Sequential substitution of a helical minibinder against an ABM domain

The target was an ABM domain-containing protein from Acidimicrobiales, possibly one domain of a longer chain. ABM domains, named after antibiotic biosynthesis monooxygenases, are small folds of helices and strands.

Target sequence: MDVSTIAIATFRCSPEGRSALTDFLSGEEGLSVTRAYEGAIRIETLLSNDSDDVILYEEWESVEHHQAYLGWRVETGLADFMSSNGIEFEISYHELSSI

The starting binder was a minibinder of 92 residues.

Starting design: NNLSSLSEKEKPVLKKFAKKIITLAATSPSSAASEIQRLALEFYKDLNDDLNREEALKQIKELYEKVKDDPELKKKFDEYLEEMKKELEKLQ

Backbone model:
Amino acid sequence: MDVSTIAIATFRCSPEGRSALTDFLSGEEGLSVTRAYEGAIRIETLLSNDSDDVILYEEWESVEHHQAYLGWRVETGLADFMSSNGIEFEISYHELSSI
Amino acid sequence: NNLSSLSEKEKPVLKKFAKKIITLAATSPSSAASEIQRLALEFYKDLNDDLNREEALKQIKELYEKVKDDPELKKKFDEYLEEMKKELEKLQ
């Protein structure tokens, strides 16, 4: 079980930013593209009940695959999207446990 | 004290640098990562709004101050900065 990695992406949003983000993620250029990207295994979206955070639970073949994907997203529009909508995010990498 | 706008050829180069720092910060375990990302996003936003050359240098220096004490962040920052400088030289 040390072949894949879990990336937890937490997007910190305003209410308006969360709406914009969820519209993007559900659209044709959103998570359907992510799920087809080299190394993507499984993507789940969590909408926080206690804040306007959006959390992505993402399984990737490796940290390097996810970093290539993220670099591509930032390069091709995510930076503009985040700055326009006041969104920040952080990524942490994890190992899935059999516990 | 000559304040000048960044040229239309210079802006994409600086924006590329800012994007690389955004990605670096987003995936960094450093306790400074959140602030670095905020500053890099602000830099990126300001580059879209006709940031002048003096202010751009000031923001790059501020980012450096946040990364310089973390060896891994500093190494990547220095790589990206050198790439930016080389691209700017080609515009001369």

The target site combined a helical stretch (Q67, L70, G71, V74, E75, A79, D80, M82, S83) with strand residues R12, E88, F89, E90, I91 and Y93 and the loop residue I87. It was therefore partly greasy and partly acidic. Two binder helices covered it. On helix 1, K19 lay on V74, E75 and A79, T23 on L70, A26 on F89, and T27 on I91 and Y93. On helix 2, Q37 met F89, R38 paired with E88, L41 lay on M82, and Y44 met A79 and D80. The structures and the rankings alike came from computation, and no experiment stands behind them. Each variant below was compared with the incumbent, the best design up to that point.

1. The first variant joined K to L at position 19 with I to A at position 22. It was likely a far poorer binder than the incumbent, which was retained. K19 had packed on target V74, E75 and A79 and hydrogen-bonded to the backbone of E75, while I22 had only brushed V74 and A79. The variant had no reliably modelled pose, so its contacts could not be read. Leucine cannot make the lysine's hydrogen bond, but the two substitutions were not separated.

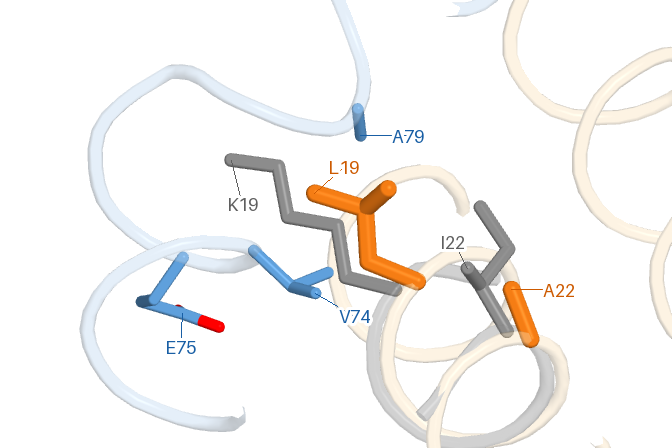
K19L and I22A, laid onto the earlier design's pose, with the old side chains in gray, the new ones in orange and target residues V74, E75 and A79 in blue. Throughout, dashed lines are the polar contacts of just the one model drawn; a bond that most other predictions lack is treated as absent in the text.

2. The next substitution was R to K at position 38. Computed binding to the target was tighter, and the variant became the incumbent. R38 had packed on target E88 and formed a salt bridge with it, whereas K38 made only marginal contact there. Elsewhere, K19 gained a salt bridge with E75 and L41 gained packing on S83. The gain was not explained at position 38 itself; it may have come from these neighbours.

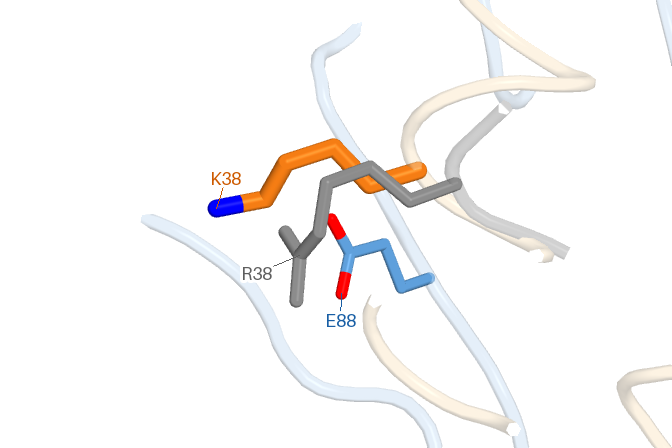
R38K beside target residue E88.

3. Y to K at position 44 was compared with the incumbent: the prediction was much weaker, and the substitution was dropped. Y44 had packed on target A79 and D80 and hydrogen-bonded to D80. No dependable pose was obtained for K44. Lysine's positive charge might seem suited to acidic D80, but opposite charge alone was apparently not enough here.

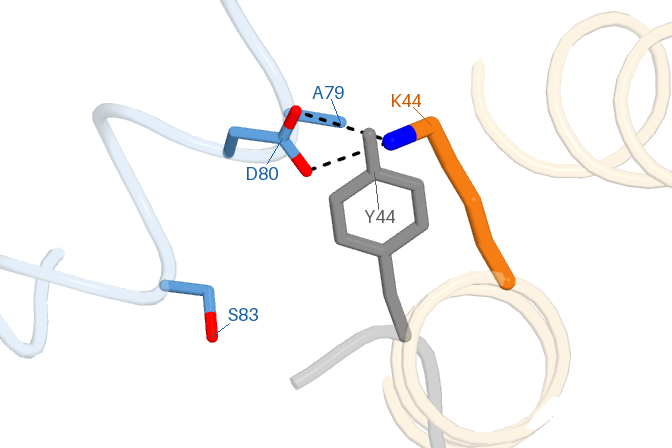
Y44K near target residues A79, D80 and S83.

4. Two substitutions were combined, L to S at position 41 and N to P at position 48. The pair was likely a far poorer binder than the incumbent and was set aside. L41 had packed on target M82, S83 and E88, and N48 had hydrogen-bonded to D80. The model did not place the variant with confidence. Serine offers little greasy surface and proline tends to disrupt helices, so either change could have contributed.

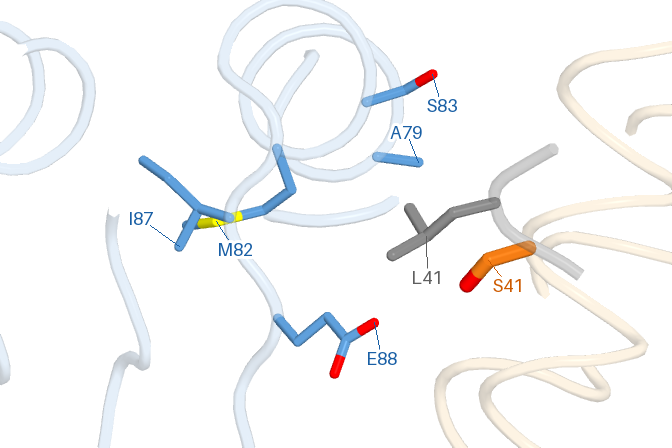
L41S near target residues A79, M82, S83, I87 and E88.

5. Q to Y was tried at position 37. Computed binding was far weaker, and the incumbent stood. Q37 had packed on target E88 and F89, and its side chain had hydrogen-bonded to the backbone of F89. Y37 kept the packing but lost that bond. K38 gained a salt bridge with E88, while K19 lost its salt bridge with E75 and its packing on A79, and binder S34 lost a hydrogen bond to target R12. The lost polar contacts probably outweighed the one gained.

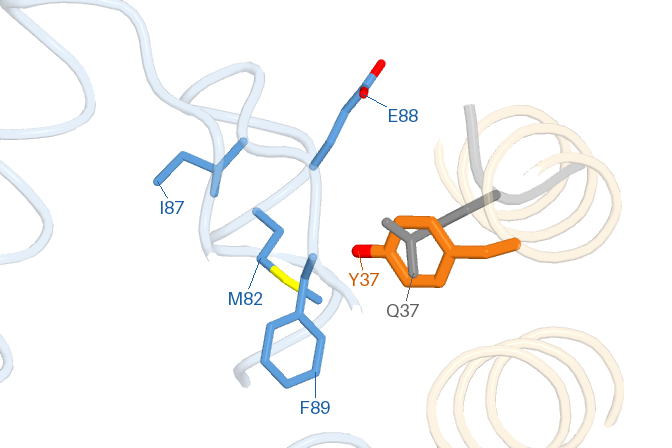
Q37Y near target residues M82, I87, E88 and F89.

6. Y to H at position 44, set against the incumbent, was predicted to be roughly equivalent, and the incumbent was kept. H44 still packed on target A79 and D80 but no longer hydrogen-bonded to D80. L41 exchanged its packing on S83 for a hydrogen bond from its backbone to the same residue. Histidine is also an aromatic ring, which may be why the packing survived.

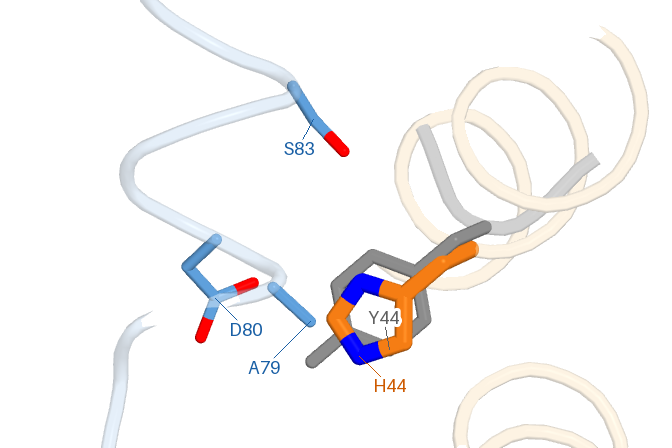
Y44H near target residues A79, D80 and S83.

7. T to W at position 23 produced a variant that was likely a far poorer binder than the incumbent, and it was not carried forward. T23 had packed on target L70; W23 packed on both Q67 and L70. The listed contacts therefore grew, and they do not explain the result. Tryptophan's much greater bulk may have fitted poorly, though no clash was identified.

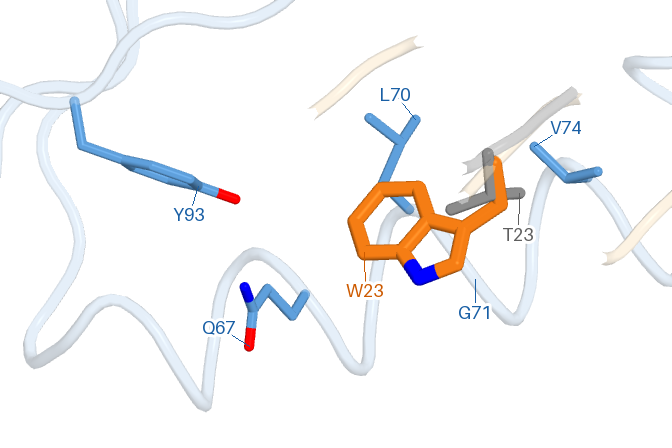
T23W near target residues Q67, L70, G71, V74 and Y93.

8. The substitution K to S was made at position 45. Computed binding was weaker, and the incumbent remained. K45 had scarcely met target S83, whereas S45 hydrogen-bonded to it. Meanwhile L41 lost its packing on S83 and E88. The new polar contact probably did not repay the packing lost at the neighbouring leucine.

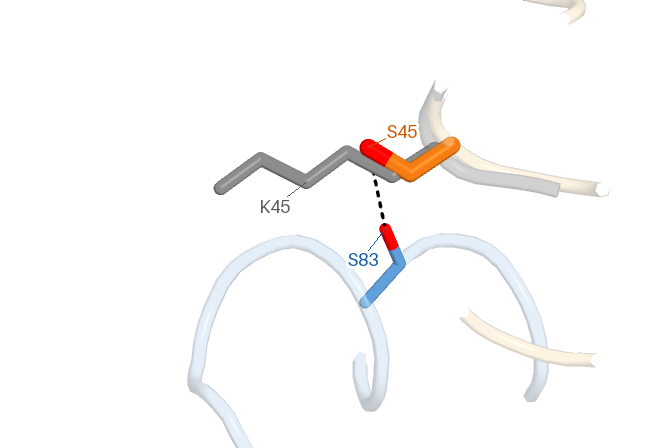
K45S beside target residue S83.

9. Q to L at position 37 and Y to R at position 44 were introduced together. Against the incumbent the pair was predicted to be much weaker, and it was rejected. Q37 had hydrogen-bonded to the backbone of target F89, and Y44 had bonded to D80 and packed on A79. No trustworthy pose emerged. Leucine cannot replace glutamine's hydrogen bond, but the share of each substitution in the loss is unknown.

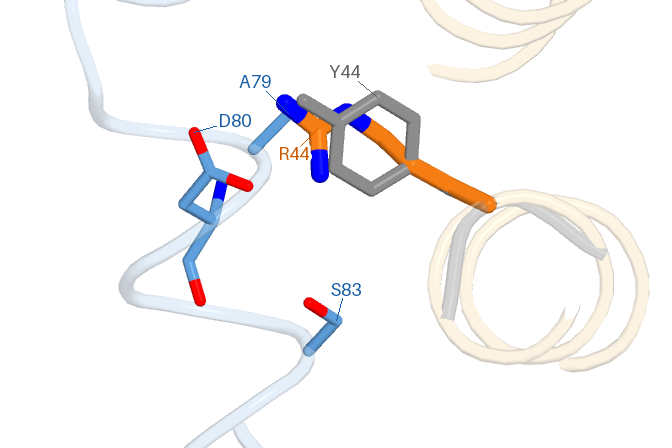
Y44R, laid onto the earlier design's pose, near target residues A79, D80 and S83.

10. With A to T at position 26, the variant was likely a far poorer binder than the incumbent, which was retained. A26 had packed on target F89 and shared a backbone-to-backbone hydrogen bond with I91. T26 kept that bond and packed on F89, E90 and I91, and I22 gained packing on V74. However, K19 lost its hydrogen bond to the backbone of E75 and its packing on A79, and T23 lost L70. The added bulk was perhaps accommodated at the neighbours' expense.

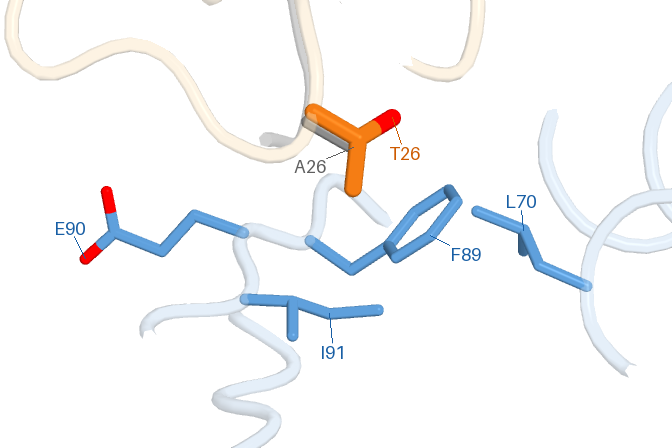
A26T near target residues L70, F89, E90 and I91.

11. Position 45 was revisited with K to R. Computed binding was weaker, and the incumbent was unchanged. Where K45 had made only slight contact with target S83, R45 packed on it and hydrogen-bonded to its backbone. Positive charge was preserved and local contact increased, so the contacts give no reason for the decline.

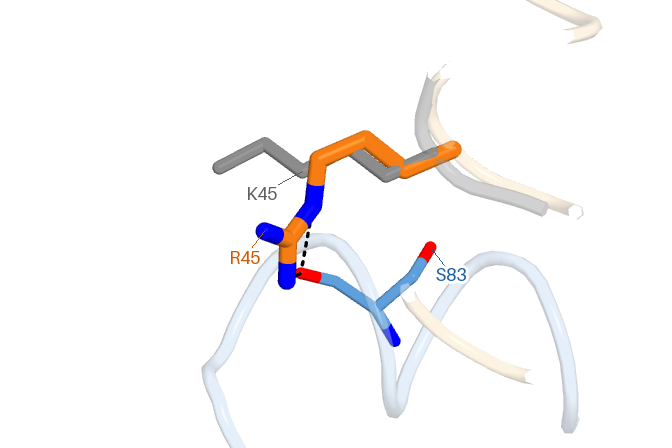
K45R beside target residue S83.

12. This variant carried A to K at position 26 and K to Y at position 38. Relative to the incumbent it was predicted to be far weaker, and it was discarded. A26 had packed on target F89 and K38 had lain at the margin of E88. The model gave no firm pose. A long charged side chain in place of alanine beside greasy F89 is a plausible cause, but the loss of lysine near E88 cannot be excluded.

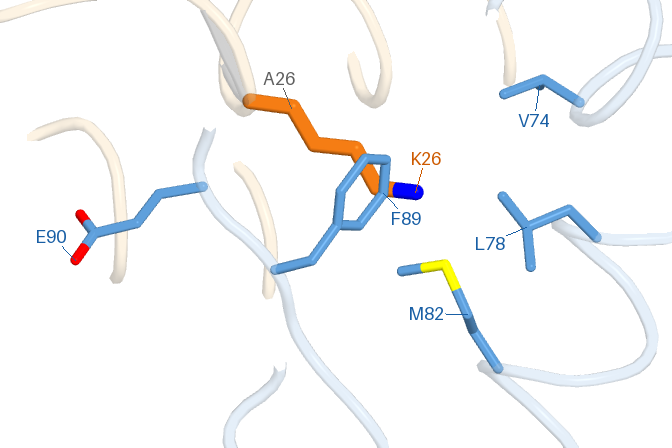
A26K, laid onto the earlier design's pose, near target residues V74, L78, M82, F89 and E90.

13. A to Y at position 26 was likely to make a far poorer binder than the incumbent, and it was not adopted. Y26 kept the backbone hydrogen bond with target I91 and packed on L70, V74 and F89; I22 gained V74 and L41 gained A79. Against this, K19 lost its salt bridge with E75 and its packing on A79, and S34 lost its hydrogen bond to R12. As with threonine, a larger side chain probably disturbed the surrounding contacts.

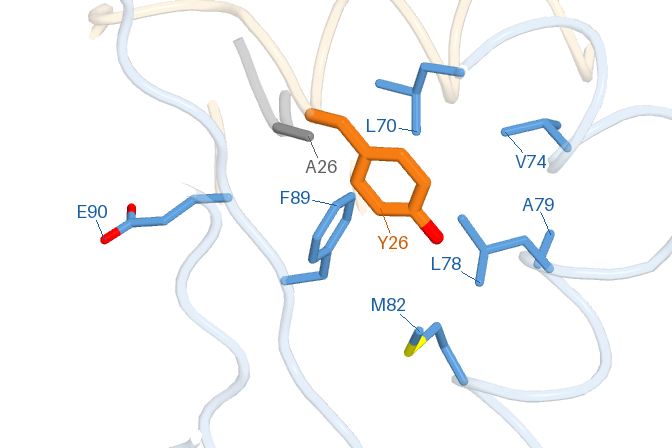
A26Y near target residues L70, V74, L78, A79, M82, F89 and E90.

14. K to E at position 19 was paired with Q to H at position 37. Computed binding was far weaker, and the incumbent was kept. K19 had formed a salt bridge with target E75, and Q37 had hydrogen-bonded to the backbone of F89. The pose was too uncertain to interpret. Glutamate would bring negative charge towards acidic E75, a likely handicap, although the histidine may also have contributed.

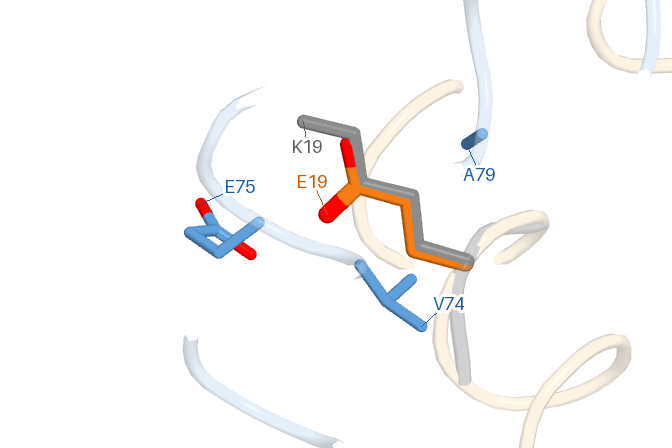
K19E, laid onto the earlier design's pose, near target residues V74, E75 and A79.

15. L to H at position 41 and Y to E at position 44 were made together. Against the incumbent the variant was predicted to be much weaker, and it was abandoned. L41 had packed on target M82, S83 and E88; H41 packed on A79 instead. E44 sat close to D80, where two negative charges would be expected to repel. I22 gained V74 and A79, but K19 lost its salt bridge with E75 and its packing on A79, and S34 lost R12. The two effects were not isolated.

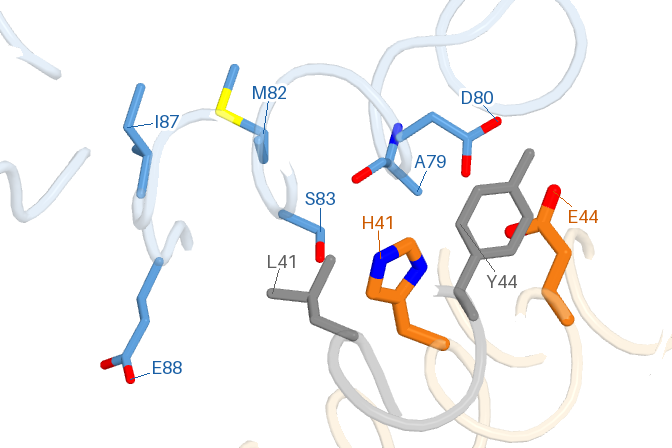
L41H and Y44E near target residues A79, D80, M82, S83, I87 and E88.

16. Y to N at position 44 gave a variant that was likely a better binder than the incumbent, and it took that place. Y44 had packed on target A79 and D80 and hydrogen-bonded to D80; N44 hydrogen-bonded to both D80 and S83. K15 gained a salt bridge with D80, and the backbone of L41 a hydrogen bond to S83. K19 lost its salt bridge with E75, and L41 its packing on S83. A compact polar side chain apparently suited this polar corner.

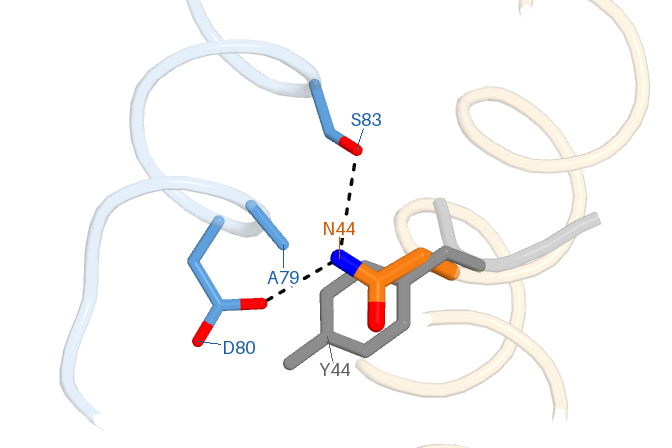
Y44N near target residues A79, D80 and S83.

17. At position 38, K was changed to E. Computed binding was weaker, and the incumbent was retained. K38 had only grazed target E88, but E38 placed a negative charge close to that acidic residue. Repulsion between like charges is the probable reason.

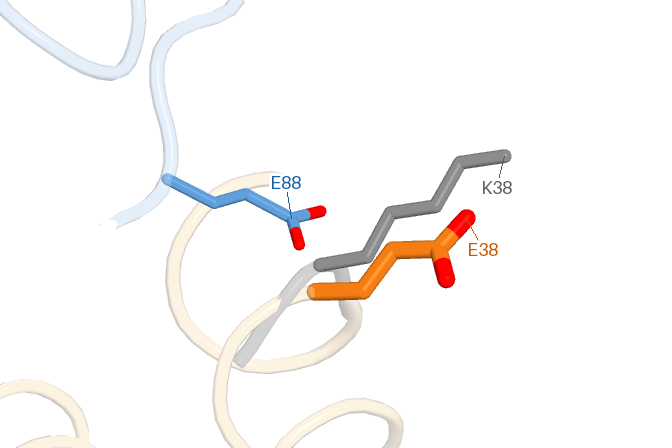
K38E beside target residue E88.

18. K to A at position 19 was combined with T to I at position 27. Against the incumbent the pair was predicted to be stronger, and both substitutions were carried forward. K19 had packed on target V74 and A79 and hydrogen-bonded to the backbone of E75; A19 packed on V74 and E75. T27 had hardly met I91 and Y93, whereas I27 packed on both. K16 gained packing on E75, K20 a salt bridge with E75, and I22 packing on V74. Isoleucine's greasier surface probably suited I91 and Y93, but the pair does not show how much each change contributed.

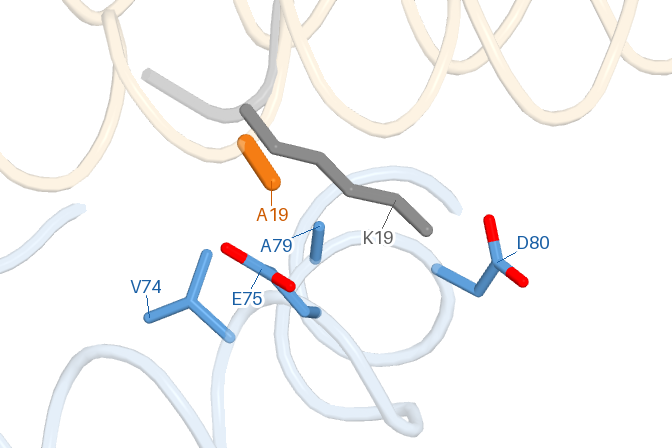
K19A near target residues V74, E75, A79 and D80.

19. Q to K at position 37 was joined with L to H at position 41. The variant was likely a far poorer binder than the incumbent, which stood. Q37 had packed on target E88 and F89 and hydrogen-bonded to the backbone of F89; L41 had packed on M82 and E88, with a backbone hydrogen bond to S83. No secure pose was predicted. Histidine is more polar than leucine and may have suited M82 less well, but the lysine cannot be cleared.

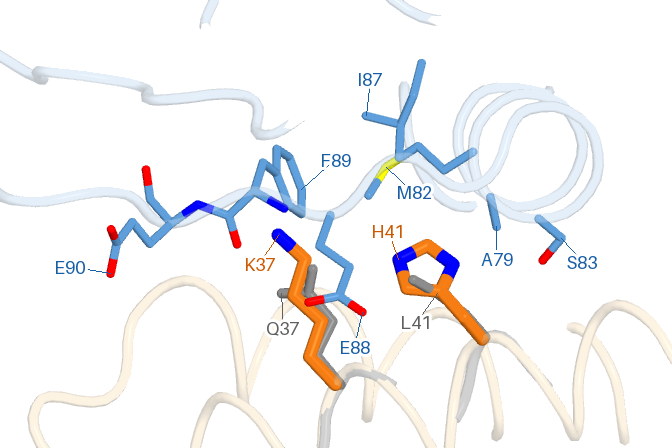
Q37K and L41H, laid onto the earlier design's pose, near target residues A79, M82, S83, I87, E88, F89 and E90.

The best design overall was thus the variant carrying K19A, T27I, R38K and Y44N, which was predicted to bind far better than the starting design.

Final design: NNLSSLSEKEKPVLKKFAAKIITLAAISPSSAASEIQKLALEFNKDLNDDLNREEALKQIKELYEKVKDDPELKKKFDEYLEEMKKELEKLQ

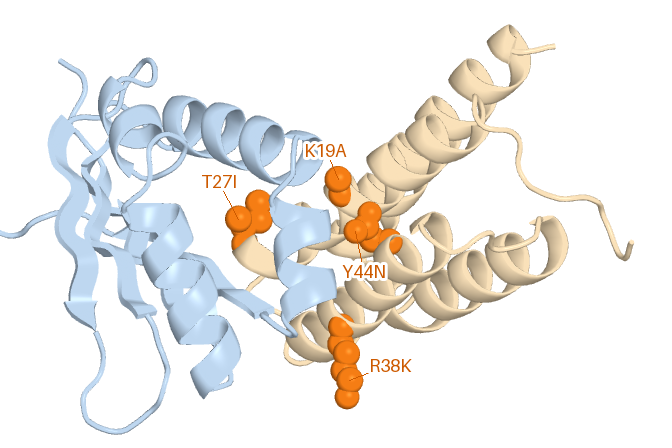
The whole final complex, with the target in pale blue, the binder in pale orange and the side chains that differ from the start shown as orange spheres.

What this target wants from a binder

The predictions favored a helix 1 that was small and greasy where it met the target. Position 26 favored alanine, which lies on F89 and shares a backbone hydrogen bond with I91; threonine and tyrosine each scored far worse there, and lysine failed in company with another change. Position 23 favored threonine over tryptophan. Isoleucine at position 27, against I91 and Y93, and alanine at position 19, against V74 and E75, were favored as a pair only. Acidic E75 and D80 were met by lysines at positions 20 and 15.

On helix 2, the predictions favored glutamine at position 37, which packs on F89 and hydrogen-bonds to its backbone. Tyrosine alone lost that bond and fared far worse, and every other replacement failed alongside a second change. Leucine at position 41 was favored against M82, although its replacements were never tested alone. Position 44 favored asparagine, which reaches D80 and S83; tyrosine and histidine were about equal to each other, and lysine was far worse. Lysine was preferred at position 38 near E88, and at position 45 for reasons the contacts leave open. Asparagine at position 48 bonds to D80, but its one replacement, proline, was tested only with another change.

The clearest things to avoid were bulk at positions 23 and 26 and negative charge beside E88. Negative charge near E75 or D80 also looked unfavorable, though only in paired variants. Added local contact was a poor guide by itself, since several variants gained it and were still predicted to bind less well.